# Side-chain swaps in a minibinder against a phage NinX family protein

The starting design is a 76-residue minibinder that rests its first and third helices against strands and loops of the target, a phage NinX family protein from Enterobacteriaceae. None of these binders has been made or assayed, and all structures and outcomes are computed.

Target sequence: MKIKTEDLLGIQLDCAAALAIGQKVDFDADTGCLWLEERDVWFTWSPSTEWAQCGPMMENLSISCYQSADPATGKLYHWVGVNELVSPGRRRGLVADNPRTAICRAVVFAKIGHEVDIPDELAEKEPA

Starting design: FSKDEARDLMRKIFALLQQGRLEDARKVVADFKSRASQDDVDKIIASLMPLAFQTRGDPPLAGRILTVIDDLEFGN

Predicted complex (target, then binder):
């Protein structure tokens, strides 16, 4: 299933971020989580909600993140993520309501582009 | 325990804890501990600690994870 990078959120964004950086993750339907292993330790992958996982991507890919106002509304709380090391033709700010989502979108845009192919098993959020 | 077995055990424990099935998770952990080396127990503890932190926005779930960690560290 193809999703626009600017529309990615939650587990779909987390999955796309893993694809972008070559991080091997595995979706487990019973837990509803993406899982990874590092040095014989198993834990969940959720960089859009965890700074500890988001921060290394921001650093390694030279992502700038800043808060900006929407010129049309004057709202001061849109976050923007930008990869500073991409060519001028690929440099684009990715907007989000929170900084981790903006950073993760910028990671996906820098490595993959405008759209990402997400496994169909992640296509729907389960009803709460 | 292999990597696949550790993964499967972690997922089983976490799924039960997400469902609020603390006593079922404690039985799984007790069975594991009765058969596992200390190294294997330590690896499971090392995996559960990040999960307790990752779930801090859901205190009942984080608390159930901490209970299972205590069983592994101090239980029979």
């Amino acid at each position: 299933m193809k999703i626009k990078t600017e529309d990615l959120l939650g587990i779909q964004l987390d999955c796309a971020a893993a694809l972008a950086i070559g991080q091997k993750v595995d979706f487990d339907a019973d837990t509803g989580c993406l899982w990874l292993e590092e040095r014989d330790v198993w834990f969940t992958w959720s960089p859009s909600t965890e700074w500890a996982q988001c921060g290394p991507m921001m650093e390694n890919l030279s992502i700038s993140c800043y808060q900006s106002a929407d010129p049309a509304t004057g709202k001061l709380y849109h976050w923007v993520g930008v990869n500073e090391l991409v060519s001028p033709g690929r440099r684009r700010g990715l907007v989000a309501d929170n900084p981790r989502t903006a950073i993760c979108r910028a990671v996906v845009f820098a490595k993959i582009g405008h759209e990402v192919d997400i496994p169909d098993e992640l296509a729907e959020k389960e009803p709460a | 325990f292999s990597k696949d077995e550790a993964r499967d055990l972690m997922r089983k424990i976490f799924a039960l804890l997400q469902q609020g099935r603390l006593e079922d998770a404690r039985k799984v952990v007790a069975d594991f501990k009765s058969r596992a080396s200390q190294d294997d127990v330590d690896k499971i503890i090392a995996s559960l600690m990040p999960l307790a932190f990752q779930t801090r926005g859901d205190p009942p779930l984080a608390g159930r994870i901490l209970t299972v960690i205590d069983d592994l560290e101090f239980g029979n």

On binder helix 1, A6 and R7 lie against target W42, while R11 and F14 meet target W35. Binder A15 and Q18 reach the target loop at D30 and T31. On helix 3, K43 meets target D40, L51 touches target W35, and S47 and Q54 hydrogen-bond to the target backbone at W42 and T44, respectively. Binder loop residue R56 forms a salt bridge with target E50.

Each design is compared with the template, the best design up to that point.

## R11Y

Binder R11 forms a salt bridge with target D26 and leans on D28 and W35. With tyrosine here, the design ranks better and becomes the template. Y11 touches all three residues and hydrogen-bonds to D26. Its ring probably suits the surface beside W35 better than a flexible, charged chain does.

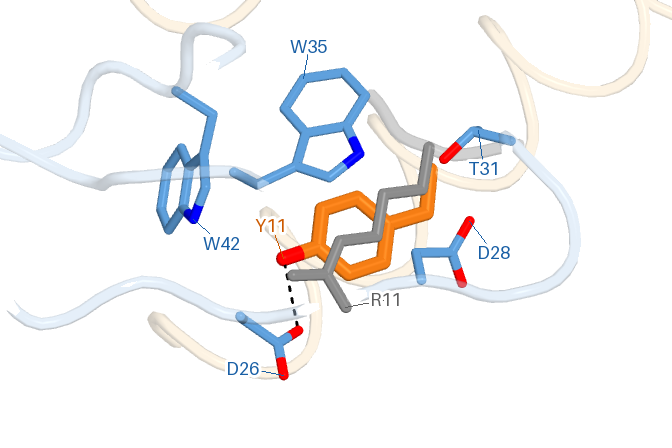
R11Y, with the old side chain in gray, the new one in orange and target D26, D28, T31, W35 and W42 in blue. The close-ups each come from a single predicted structure, whose polar contacts are dashed; some don't hold up in repeat predictions, and the text doesn't count them.

## K43I

Isoleucine replaces binder K43, which lies against target D40 and forms a salt bridge with it. Predicted affinity falls sharply, and the template keeps lysine. The variant cannot be placed reliably on the target, plausibly because a short hydrocarbon offers the acidic loop no complementary charge.

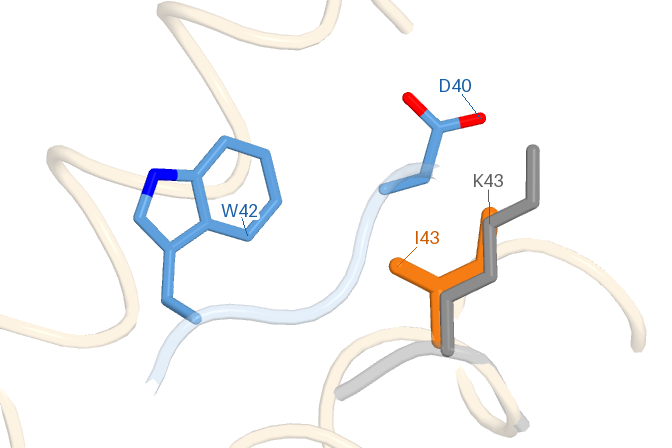
K43I laid onto the earlier design's pose, beside target D40 and W42.

## P50V

Binder P50, in helix 3, only grazes target F43. A swap to valine is predicted to boost binding greatly and is carried forward. V50 sits against F43. Binder M10 gains contact with target W42 as A6 loses it, and binder Q54 settles against target T44. Valine likely helps both by covering the aromatic ring and by restoring the backbone NH that a helix uses for hydrogen bonding.

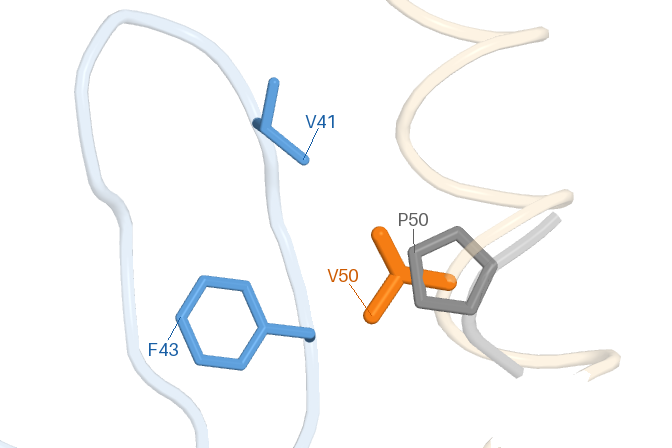
P50V with target V41 and F43.

## Q54N

Binder Q54 rests on target T44 and hydrogen-bonds to its backbone and side chain. Shortening it to asparagine gives a design that is inferior by the score, so glutamine stays. N54 keeps these hydrogen bonds but loses the packing, while binder F14 and L51 gain contact with T44, and L51 with target F43. The length of the side chain may therefore matter apart from its amide.

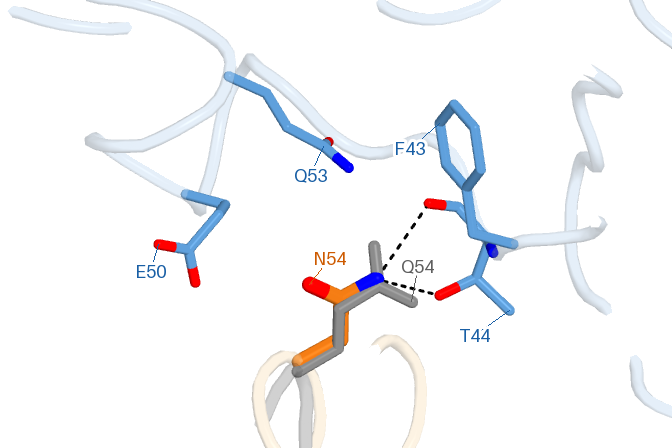
Q54N with target F43, T44, E50 and Q53.

## R7E and F14I

This design puts glutamate at binder R7, which lies on target W42, and isoleucine at binder F14, which touches target T31 and W35. It ranks far worse and is set aside. No dependable binding mode emerges. Glutamate could be repelled by this acidic face, and isoleucine could cover W35 less well, but the two effects cannot be separated.

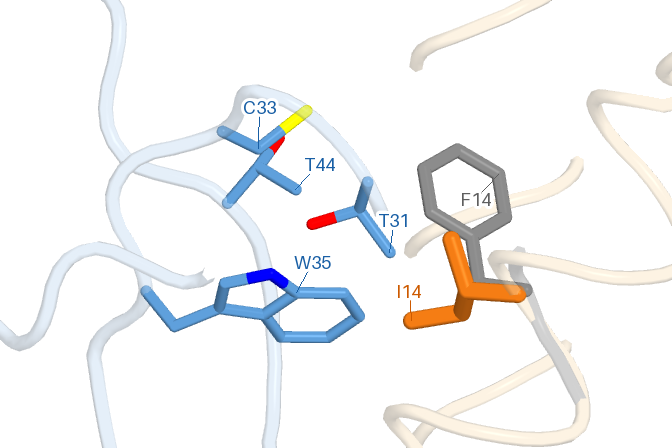
F14I overlaid on the earlier design's pose, with target T31, C33, W35 and T44.

## Y11F

Binder Y11 hydrogen-bonds to target D26 and contacts D28 and W35. Removing its hydroxyl by a swap to phenylalanine is predicted to be tolerated, with no clear gain, so the template retains tyrosine. F11 still contacts D28 and W35. This suggests that the ring does most of the work and the hydrogen bond is dispensable.

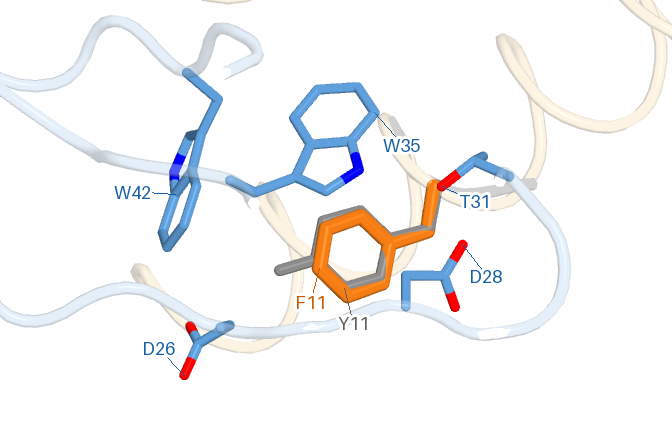
Y11F among target D26, D28, T31, W35 and W42.

## Q54G

Glycine removes the side chain through which binder Q54 touches and hydrogen-bonds to target T44. The swap is predicted to diminish binding and is not kept. G54 merely brushes target E50, and binder F14 and L51 pick up the same contacts as with asparagine. These apparently do not make up for the missing side chain, and glycine may also loosen the helix.

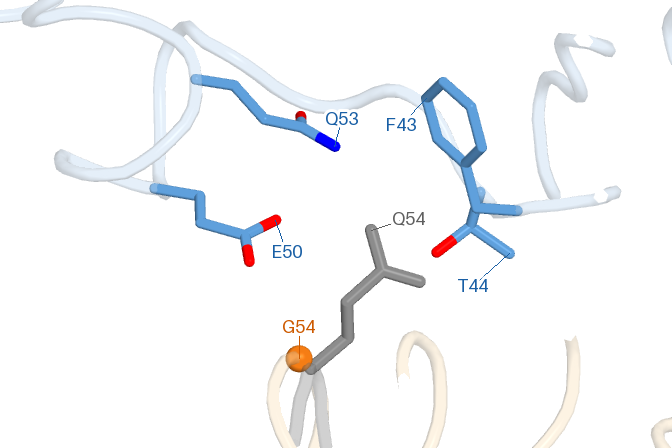
Q54G near target F43, T44, E50 and Q53.

## K43Y

Binder K43, the salt-bridge partner of target D40, becomes tyrosine. The design is far inferior by the score, and the template stands. Its position on the target is uncertain. A large polar ring does not stand in for lysine any more than isoleucine does, which points to the lost positive charge.

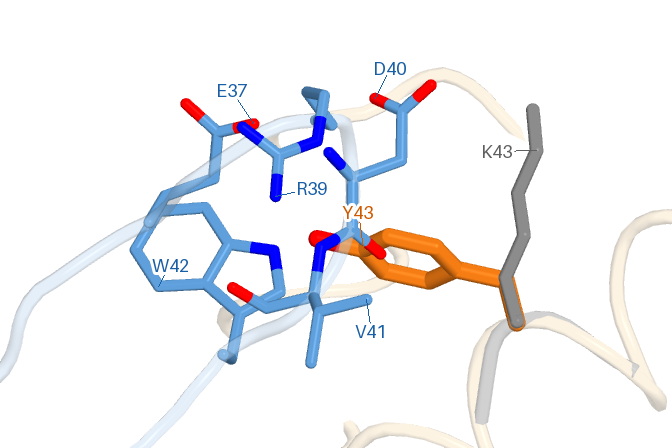
K43Y superimposed on the earlier design's pose, with target E37, R39, D40, V41 and W42.

## L51Y

Tyrosine takes the place of binder L51, which abuts target W35. Predicted affinity falls steeply, so leucine remains. Y51 keeps W35 and reaches target T44. Binder Q54 gains contact with target F43, while binder F14 loses target T31. The contacts alone do not explain so large a drop, though the bigger ring may crowd a site shared by both helices.

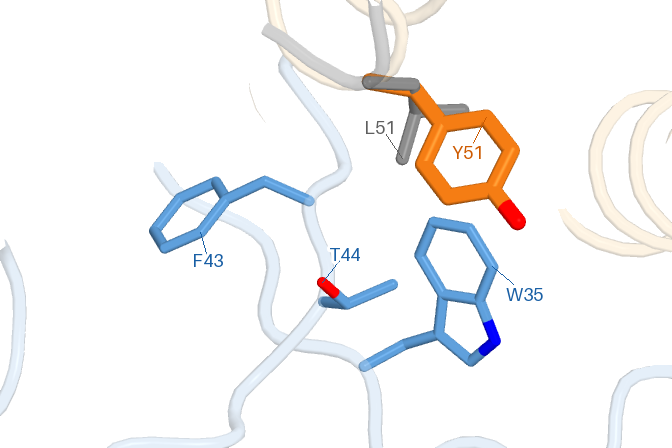
L51Y with target W35, F43 and T44.

## A15I

Binder A15 sits against D30 in a target loop. Enlarged to isoleucine, it yields a design that ranks worse and is dropped. I15 touches target D30 and T31, and binder Y11 loses its hydrogen bond to target D26. Since Y11F tolerates losing that bond, a likelier cause is hydrophobic bulk pressing on a polar loop.

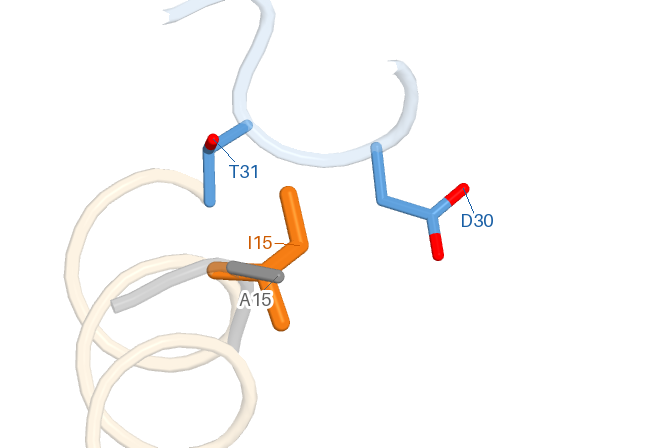
A15I beside target D30 and T31.

## K3H and A46T

Histidine replaces binder K3, which in the template forms salt bridges with target E37 and D40, and threonine replaces binder A46, which scarcely reaches target V41. Predicted affinity is essentially unchanged, and neither swap is adopted. H3 lies against target E37 and W42, and T46 against V41. Either the new packing offsets the lost salt bridges or neither change matters much.

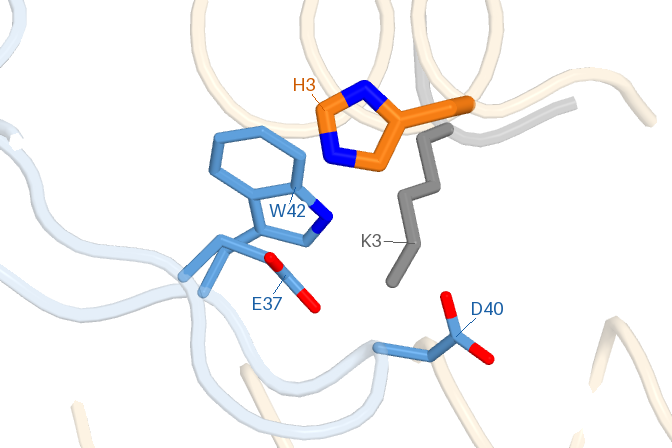
K3H with target E37, D40 and W42.

## Y11L and S47Y

Binder Y11, which meets target D26, D28 and W35, becomes leucine. Binder S47, which touches target W42 and hydrogen-bonds to its backbone, becomes tyrosine. The pair is predicted to be severely damaging and is discarded. The modelled complex is too uncertain to show contacts. Tyrosine may not fit where serine approaches the strand so closely, but losing the ring at position 11 could also contribute.

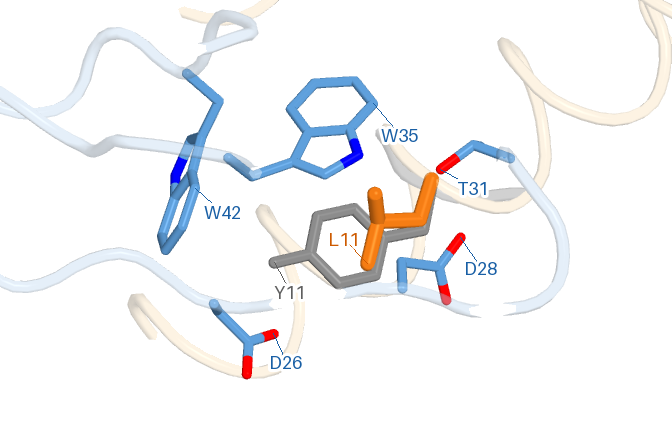
Y11L laid onto the earlier design's pose, among target D26, D28, T31, W35 and W42.

## R7N

Binder R7, lying on target W42, is swapped for asparagine. This design ranks far worse, and arginine is retained. No trustworthy placement is found. Arginine's long chain and flat, cationic tip suit a tryptophan ring, and asparagine probably cannot supply the same coverage. The result makes R7E a plausible cause of the earlier paired loss, without clearing F14I.

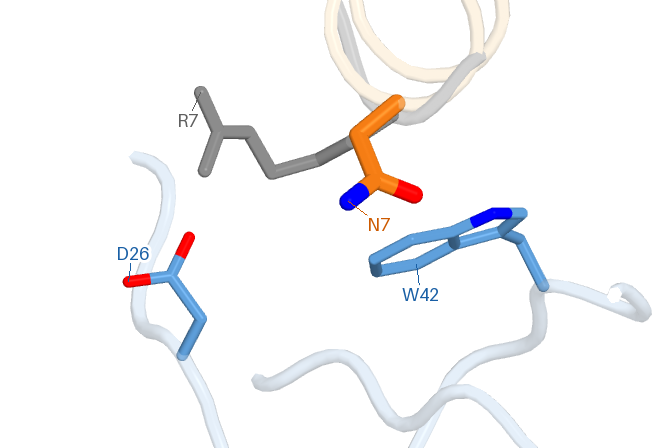
R7N overlaid on the earlier design's pose, with target D26 and W42.

## A6L and Q54L

Leucine replaces both binder A6, now only marginally in contact with target W42, and binder Q54, which rests on and hydrogen-bonds to target T44. The combination is predicted to be advantageous and becomes the template.

L6 lies against W42, while L54 gives up the T44 hydrogen bonds and meets target E50 and Q53. Binder K3 gains packing with target E37 and W42, and binder F14 with T44. Broader packing and leucine's preference for helices may explain the gain, though neither swap can be credited alone. Together with Q54N and Q54G, the result hints that reach matters more than hydrogen bonding at position 54.

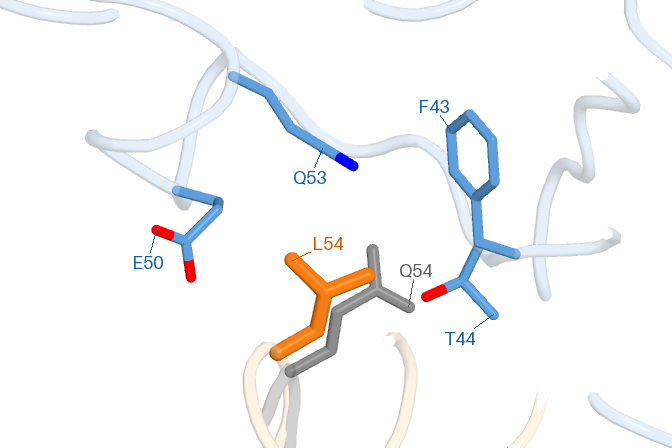
Q54L with target F43, T44, E50 and Q53.

## L6V

Binder L6, in contact with target W42, is trimmed to valine. The design ranks about level with the template, which keeps leucine. V6 still reaches W42, so either aliphatic side chain seems adequate here.

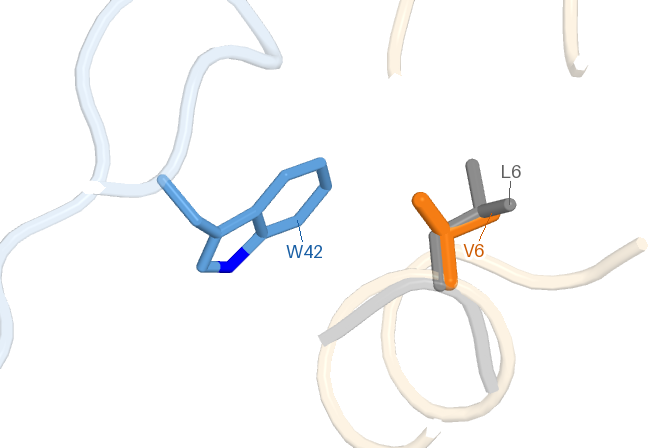
L6V beside target W42.

## K3S and K43M

Serine replaces binder K3, which touches target W42 and pairs with E37 and D40, and methionine replaces binder K43, also paired with D40. The swaps are predicted to diminish binding greatly, and both lysines stay. The variant has no well-defined bound position. Methionine resembles lysine in shape but lacks its charge, so the loss fits the other swaps at 43, although K3S may share responsibility.

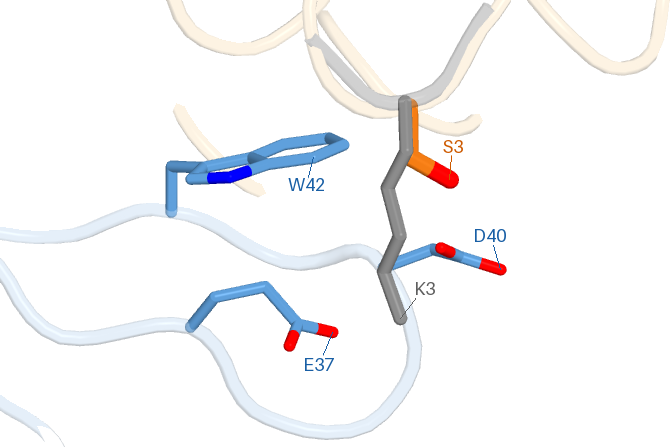
K3S superimposed on the earlier design's pose, with target E37, D40 and W42.

## K43D

Aspartate reverses the charge of binder K43, opposite target D40. Predicted affinity falls a long way, and the template is unchanged. The binder cannot be positioned with confidence. Repulsion from D40 is likely, but the neutral replacements suggest that losing the salt bridge is damaging enough.

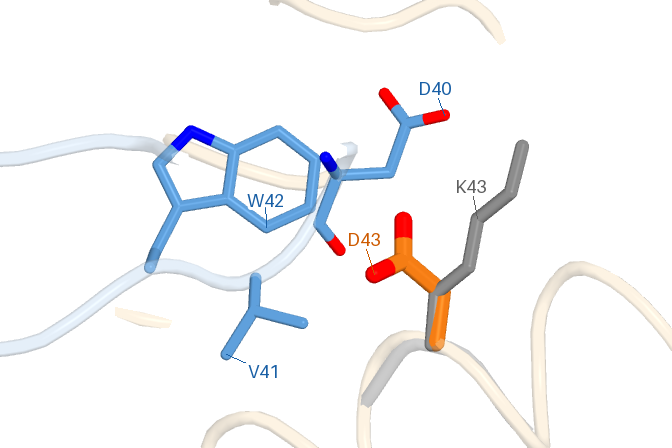
K43D laid onto the earlier design's pose, with target D40, V41 and W42.

## The design with A6L, R11Y, P50V and Q54L

The best design of the series carries these four swaps. It ranks far better than the start, and its interface is predicted with confidence.

Final design: FSKDELRDLMYKIFALLQQGRLEDARKVVADFKSRASQDDVDKIIASLMVLAFLTRGDPPLAGRILTVIDDLEFGN

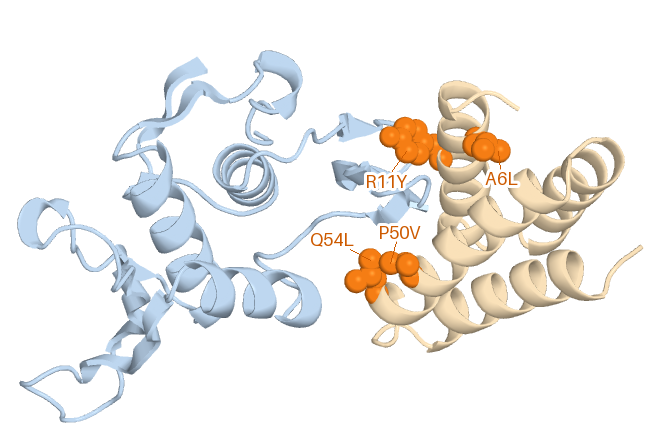
The whole final complex, with the target in pale blue, the binder in pale orange and side chains that differ from the start as orange spheres.

## What the target wants from a binder

The predictions favor a binder that covers the target's aromatic strand residues and offers positive charge to the acidic residues around them. Target W42 is met by binder R7 and M10, with leucine or valine at 6. Target W35 is met by binder M10, F14 and L51, with tyrosine or phenylalanine at 11. Over target F43, valine at binder position 50 is strongly preferred to proline.

Lysine at binder position 43, facing target D40, is the most consistent preference, since every design lacking it ranks far worse. Binder K3 and R56 add salt bridges, though K3H is tolerated alongside A46T. Binder Q18 and S47 hydrogen-bond to the target backbone, but neither they nor R56 are varied alone. Position 54 appears to favor a side chain with some reach, either glutamine or, together with L6, leucine.

On the binder, the predictions argue against removing the charge at 43, trading R7 for a shorter polar residue, shrinking 54 to asparagine or glycine, and adding bulk at 15 or 51. Those last two swaps each touch more of the target yet rank worse, so an added contact is no guarantee of higher predicted affinity.